The starting design is a 68-residue helical minibinder set against an HTH gntR-type domain-containing protein from Alphaproteobacteria. No experiment stands behind the structures or binding outcomes here; all are computed predictions.

Target: MRQRDPFGMAMASLRTALEEGLAPGQHLSVADIAASLKLSTSPVREALSRLCGEGLIEDRRGLGYFTRAAPFEDIIGLLDLEAAHVRLAARDGLVPGPHDAANAVVDLWILEVVARCENQPLVESLVRVRRRLGPLRRLGEALLDEDTPQSDDRLDAYYTRWRVAAGRLAAHVRRLDPDLSEYTRNIV

Starting design: MSPSEELAEEAEEHLEEVGDEEALELVKKVFSKIDDKEAEEVLETLKELEKKGMSPVTYLRKYLRKAA

Here is the predicted structure of the unmutated complex.
Amino acid sequence: MRQRDPFGMAMASLRTALEEGLAPGQHLSVADIAASLKLSTSPVREALSRLCGEGLIEDRRGLGYFTRAAPFEDIIGLLDLEAAHVRLAARDGLVPGPHDAANAVVDLWILEVVARCENQPLVESLVRVRRRLGPLRRLGEALLDEDTPQSDDRLDAYYTRWRVAAGRLAAHVRRLDPDLSEYTRNIV
Amino acid sequence: MSPSEELAEEAEEHLEEVGDEEALELVKKVFSKIDDKEAEEVLETLKELEKKGMSPVTYLRKYLRKAA
Repeated sequence: MRQRDPFGMAMASLRTALEEGLAPGQHLSVADIAASLKLSTSPVREALSRLCGEGLIEDRRGLGYFTRAAPFEDIIGLLDLEAAHVRLAARDGLVPGPHDAANAVVDLWILEVVARCENQPLVESLVRVRRRLGPLRRLGEALLDEDTPQSDDRLDAYYTRWRVAAGRLAAHVRRLDPDLSEYTRNIV
Repeated sequence: MSPSEELAEEAEEHLEEVGDEEALELVKKVFSKIDDKEAEEVLETLKELEKKGMSPVTYLRKYLRKAA
């Protein structure tokens, strides 16, 4: 057996790509993905269909699968939703709070909170929200300003920095970049 | 072989089921830089994140950035 689980491999790779942020509205070619992963197209097509059913990508009639794109207001709503999930997941104190206010430290701490959370319905919802925010994390990372006014609450400060980054990304798109504005109404 | 190297091999065996070569390389980098207690914590986090459908690759990359 040359591959242990072709569908599992495709799912893992695509989930990683979504978590690390693909460009919004990006075409997801079955053939290109299969070639890149050295898999046949069948398990890749199945994985893309599953992700579409989960709401993480979309099927555009006659054109194939595409990453989702979302307007600024939806991104802000997803950030608020993620924050609420994280606070609930961390409430029992099993993961000590982040030792530093730096964005990278808080971000890693969030992943550790997810890992230790035993509330399965909460985890399932949080993971989905976090995947939907992947494009912001990729496209907005360079727009983060660690000097944004700090809250004593490190988690609040983390989400405030991401809300500011989302606003900067939205302003960037609205400045009518001809390569982006014609085909993209959304920021991610 | 050190305890951290043994934990790295355990992490690699866990990740081989998915065949993610990038994750295997990252495991080697992370586990070469941490002590035995930290290695146990990282391995447990890896396993839980994967079980919950989150990427071990994403976690390991973020871990390396913190450790640097």

The binder presents helices 3 and 4 and the loop between them. Helix 3 rests on target Val114 and Ala115, and the loop hydrogen-bonds to target Thr16, Glu19 and Arg131. Helix 4 covers target Leu108 and Leu111 and forms salt bridges with target Glu20, Asp107 and Glu141. Each variant is made from, and compared with, the parent sequence, meaning the best design so far.

## Glu41→Leu and Gly53→Met

Binder Glu41, in helix 3, grazes target Arg116, while Gly53 in the loop hydrogen-bonds through its backbone to target Arg131. In your view, is Glu41→Leu with Gly53→Met a gain or a loss for binding?

Prediction: Seemingly a loss, so the parent sequence stays. Leu41 finds no lasting contact, while Met53 keeps the backbone bond and leans on target Arg15. The loop may need glycine's flexibility, or leucine may be poorly placed on the surface; the two effects cannot be separated.

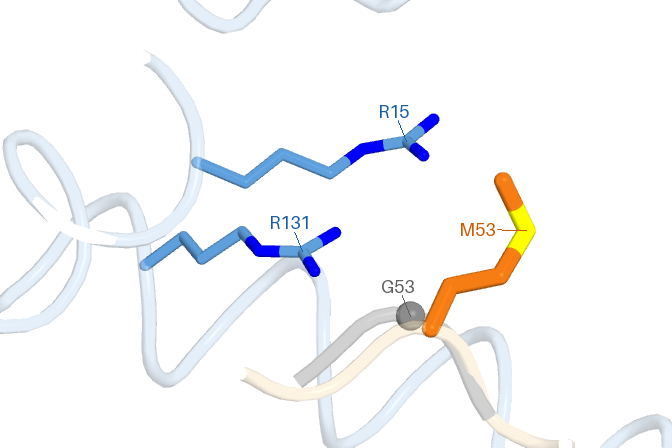
Gly53→Met beside target Arg15 and Arg131, with the old side chain gray, the new one orange and target residues blue. Each close-up shows one of several predicted models, with close polar atoms joined by dashes; some don't hold up in repeat predictions, and the text doesn't count them.

## His14→Phe and Thr58→Val

Binder His14, in helix 1, has no steady target contact. Thr58, in helix 4, touches and hydrogen-bonds to target Glu20. How does His14→Phe with Thr58→Val look for binding?

Prediction: Promising; binding improves, and both swaps enter the parent sequence. Phe14 stays off the target, while Val58 rests against target Glu19 and Glu20. Binder Tyr59 gains a hydrogen bond to target Glu112, and binder Met54 leaves target Leu111 and Val114. Valine, being at the interface, is the likelier cause, though this pair alone cannot show it.

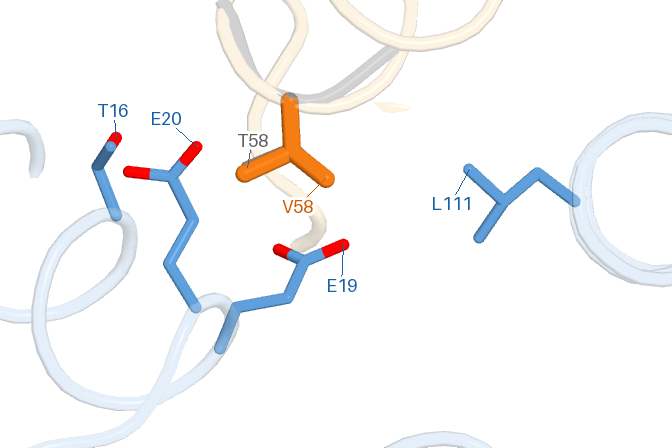
Thr58→Val with target Thr16, Glu19, Glu20 and Leu111.

## Lys66→Tyr

Binder Lys66, near the end of helix 4, lies against target Leu108. Where does Lys66→Tyr belong: stronger binder, weaker binder, or no change?

Prediction: No change, and lysine stays. The tyrosine meets target Ala104 instead, apparently trading one modest contact for another.

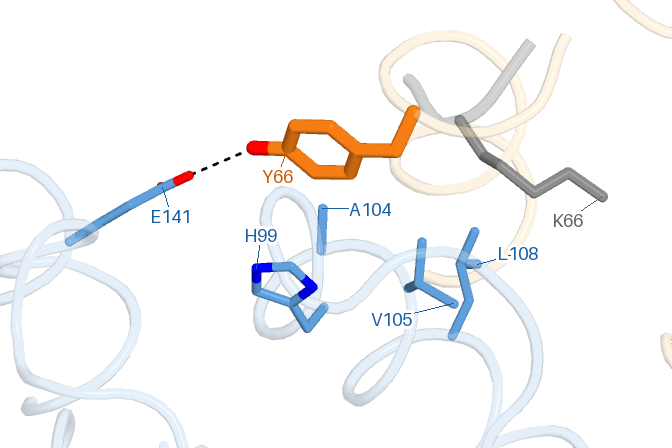
Lys66→Tyr with nearby target residues, including Ala104, Val105 and Leu108.

## Val57→Ala

Binder Val57, in helix 4, touches target Thr16 in the starting design but has no steady contact in the parent sequence. True or false: Val57→Ala costs the binder some of its binding?

Prediction: False; it gains binding, and Ala57 is carried forward. Alanine has no steady contact either, but binder Lys62 gains a salt bridge with target Glu20 and no longer sits near the like charge of target Arg130. The benefit seems indirect: alanine is smaller and suits a helix better than valine, which may help helix 4 settle.

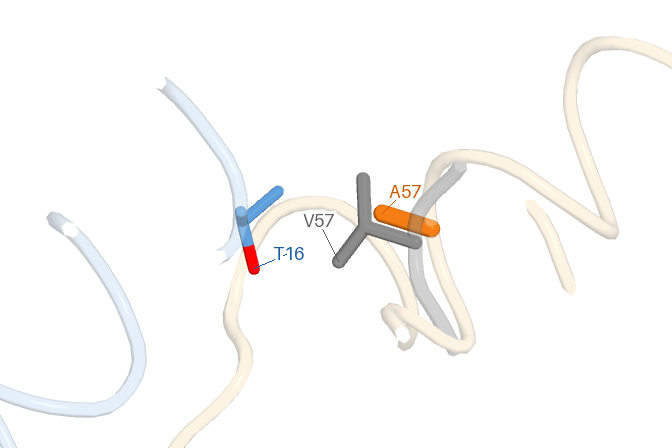
Val57→Ala with target Thr16.

## Val58→Thr

Binder Val58 rests against target Glu19 and Glu20. Suppose we make the swap Val58→Thr, restoring the original residue. Is that an upgrade for binding?

Prediction: No, a downgrade, so valine stays. Thr58 only brushes target Leu111, without recovering its hydrogen bond to target Glu20, and binder Met54 loses target Glu19. Threonine and valine have similar shapes, so the cost may come from a partly buried hydroxyl without a partner. This lone swap supports a role for valine in the earlier paired gain.

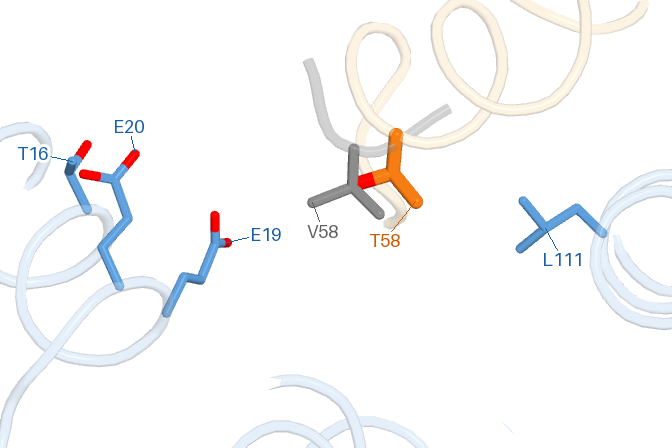
Val58→Thr with target Thr16, Glu19, Glu20 and Leu111.

## Val58→Phe and Tyr63→Asp

On the binder's helix 4, Val58 contacts target Glu19 and Glu20, and Tyr63 covers target Leu108. Does Val58→Phe with Tyr63→Asp make the association less stable?

Prediction: Yes, far less stable, and neither swap is kept. Phe58 meets target Leu111 instead, and Asp63 scarcely reaches target Leu108. Binder Met54, Tyr59 and Lys62 lose, respectively, their packing with target Glu19, hydrogen bond to Glu112 and salt bridge with Glu20. A bulky ring may displace the helix, and aspartate makes a poor cover for leucine; either or both could be responsible.

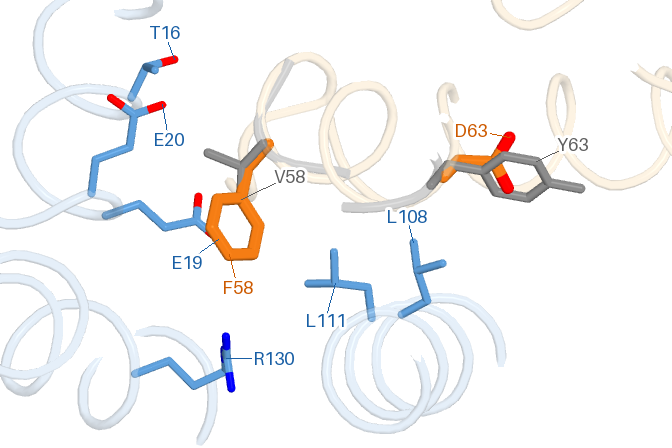
Val58→Phe and Tyr63→Asp with target residues including Glu19, Glu20, Leu108 and Leu111.

## Ser32→Glu

Binder Ser32 sits in helix 2, away from the target. Would you call Ser32→Glu a gain or a loss for binding?

Prediction: Seemingly neither, and serine stays. Glu32 is also out of reach, which probably explains the wash. Elsewhere, binder Met54 picks up target Arg130 while binder Tyr63 leaves target Leu108.

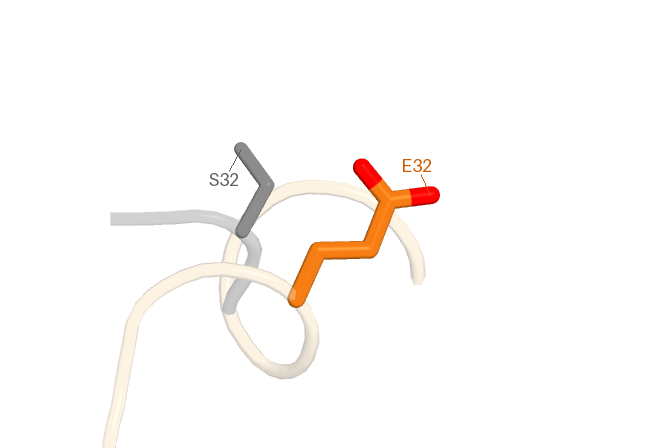
Ser32→Glu, with no target residue close enough to draw.

## Leu46→Ile and Glu50→Asp

In the binder's helix 3, Leu46 has no regular target partner, while Glu50 forms a salt bridge with target Arg4. How does Leu46→Ile with Glu50→Asp look?

Prediction: Unremarkable, with binding about the same and the parent sequence retained. Ile46 stays off the target, and Asp50 pairs with target Arg15 instead. One salt bridge plausibly substitutes for the other.

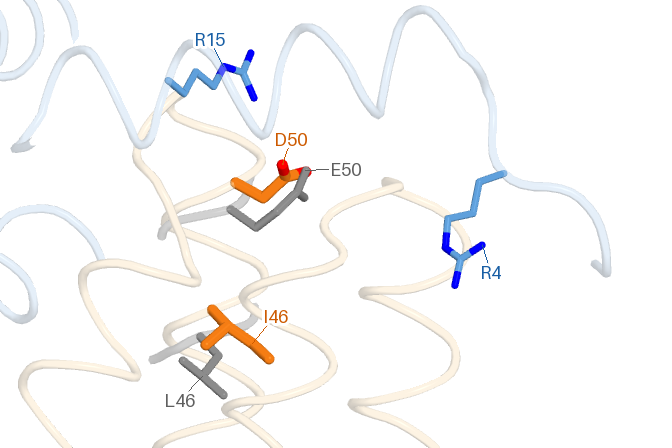
Glu50→Asp and Leu46→Ile with target Arg4 and Arg15.

## Glu17→Asp and Tyr59→Arg

Binder Glu17, in helix 1, skims target Arg2 and Arg4. Tyr59, in helix 4, lies across target Leu108, Leu111 and Glu112, hydrogen-bonding to the glutamate. How would you sort Glu17→Asp with Tyr59→Arg: stronger, weaker, or no change?

Prediction: A much weaker binder, so both swaps are dropped. Asp17 grazes target Met1. Arg59 still reaches the leucines but loses target Glu112, and binder Val58 loses target Glu20. New contacts, from binder Thr45 to target Glu112 and binder Met54 to target Leu111 and Val114, do not compensate. Replacing an aromatic ring with a charge beside leucines is the likelier problem, though that swap is not tested alone.

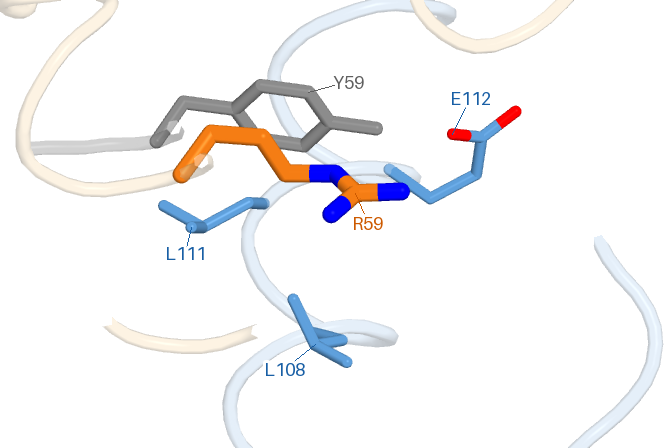
Tyr59→Arg with target Leu108, Leu111 and Glu112.

## Glu50→Asp

Binder Glu50 pairs with target Arg4 in the parent sequence. True or false: Glu50→Asp by itself costs some binding?

Prediction: False; binding is retained, though the swap is not adopted. The shorter Asp50 has no lasting target contact, suggesting that this salt bridge contributes little.

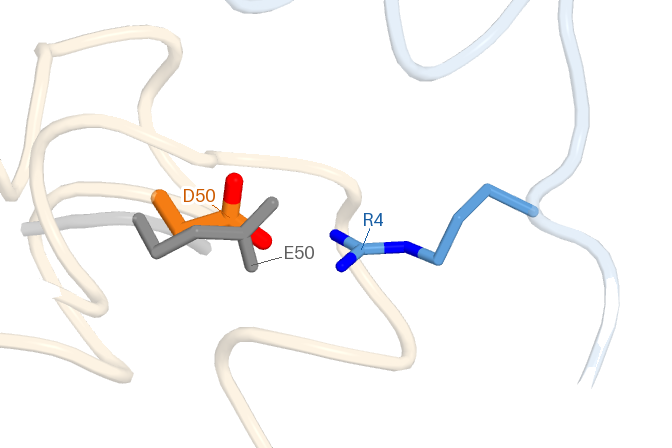
Glu50→Asp with target Arg4.

## Glu17→Ile

Binder Glu17 only brushes target Arg2 and Arg4. Suppose Glu17→Ile removes its charge. Is that an upgrade?

Prediction: No, more of a wash for binding, and glutamate stays. Ile17 just reaches target Gln3. The position seems tolerant, which adds to the suspicion that Tyr59→Arg drives the earlier large loss.

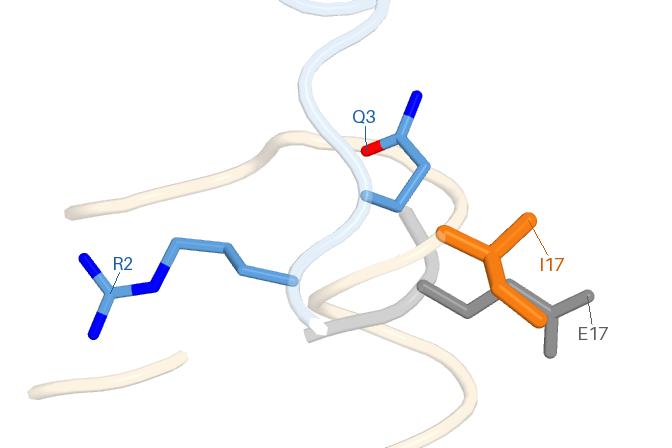
Glu17→Ile with target Arg2 and Gln3.

## Glu16→Asn and Glu48→Asp

Binder Glu16, in helix 1, lies against target Arg2 in a salt bridge, and Glu48, in helix 3, touches target Ala115. Does Glu16→Asn with Glu48→Asp destabilize the association?

Prediction: No, stability is about the same, and the parent sequence stands. Asn16 hydrogen-bonds to target Arg4, and Asp48 still reaches target Ala115. The target's N-terminal loop seems to offer interchangeable polar partners.

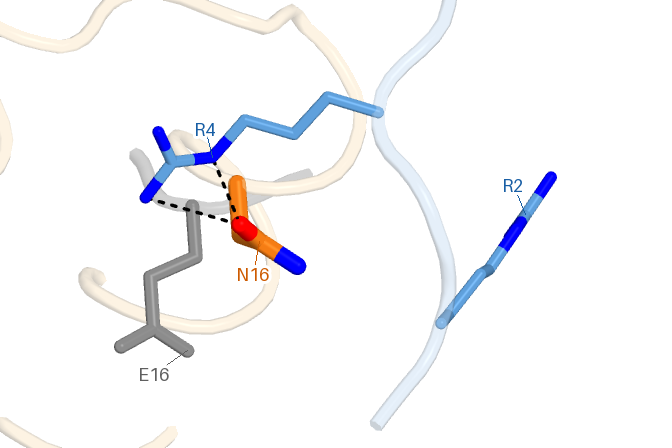
Glu16→Asn with target Arg2 and Arg4.

## Glu16→Asp

Glu16→Asp shortens the binder side chain that pairs with target Arg2 while keeping its charge. Is that a gain or a loss for binding, would you say?

Prediction: Seemingly neither, so glutamate remains. Asp16 hardly touches target Arg2, and the salt bridge is gone. Exposed charge pairs often add little because water competes for both partners, which may apply here.

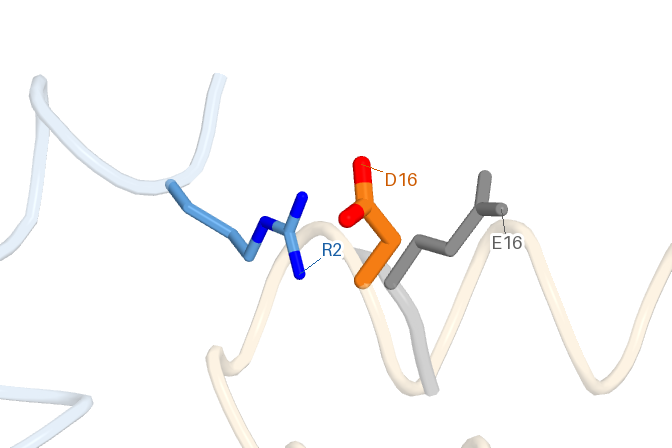
Glu16→Asp with target Arg2.

## Glu16→Asp and Lys66→Tyr

Binder Glu16 pairs with target Arg2, and binder Lys66 rests on target Leu108. How do Glu16→Asp and Lys66→Tyr look together?

Prediction: Unremarkable; binding is essentially unchanged, and neither is kept. Asp16 now forms a salt bridge with target Arg4, Tyr66 meets target Ala104, and binder Met54 adds target Arg130. Two individually neutral swaps appear to stay neutral in combination.

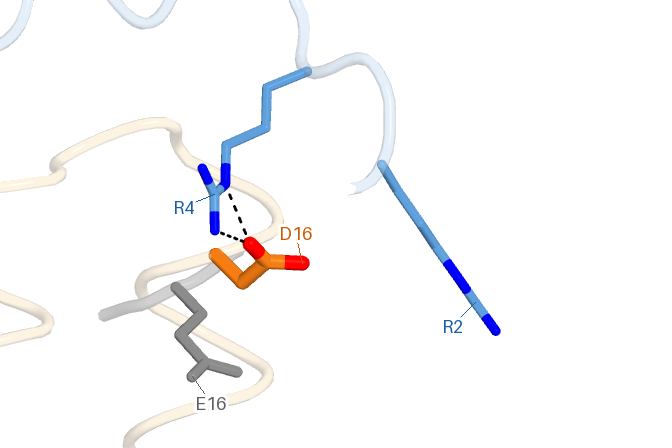
Glu16→Asp with target Arg2 and Arg4.

## Met54→Leu

Binder Met54, in the loop, nestles against target Glu19 and Val127. Which bin takes Met54→Leu: stronger binder, weaker binder, or no change?

Prediction: No change, and methionine stays. Leu54 keeps those partners and adds target Val114. Either hydrophobic side chain seems to fill the space adequately, and an added contact need not mean better binding.

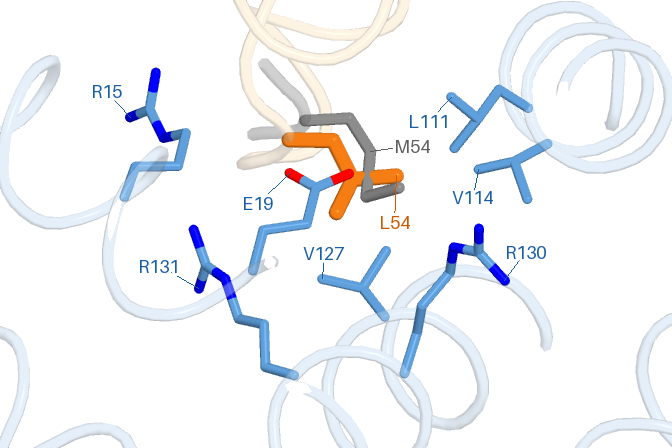
Met54→Leu with target residues including Glu19, Val114 and Val127.

## What this target wants

The best design carries His14→Phe, Val57→Ala and Thr58→Val. It is predicted to bind far better than the start, with a confidently modelled interface.

Final design: MSPSEELAEEAEEFLEEVGDEEALELVKKVFSKIDDKEAEEVLETLKELEKKGMSPAVYLRKYLRKAA

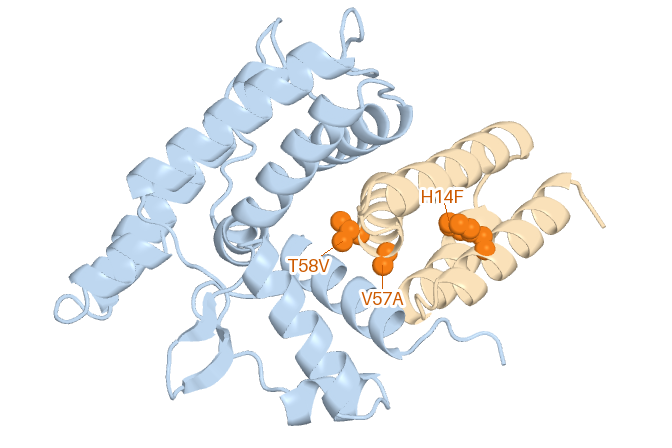
The final complex, with the target pale blue, the binder pale orange and side chains that differ from the start as orange spheres.

The predictions favor a closely fitted helix 4 on the binder: small alanine at 57, compact nonpolar valine at 58 against target Glu19 and Glu20, and probably tyrosines at 59 and 63 over the target's leucine patch, with Tyr59 hydrogen-bonding to target Glu112. Around these, positive binder residues Arg61, Lys62 and Arg65 meet target Glu20, Asp107 and Glu141. Binder Leu49 covers target Val114 and Ala115, binder Lys52 hydrogen-bonds to the backbone there, and binder Ser55 bonds to target Thr16. No swap tests these surrounding residues.

The binder accepts methionine or leucine at 54, and the swaps tried at 16, 32, 46, 48, 50 and 66 make little predicted difference, as does isoleucine at 17. The predictions disfavor threonine at 58 and, on the evidence of paired swaps only, caution against a bulky ring at 58, arginine at 59, aspartate at 63, and Leu41 combined with Met53.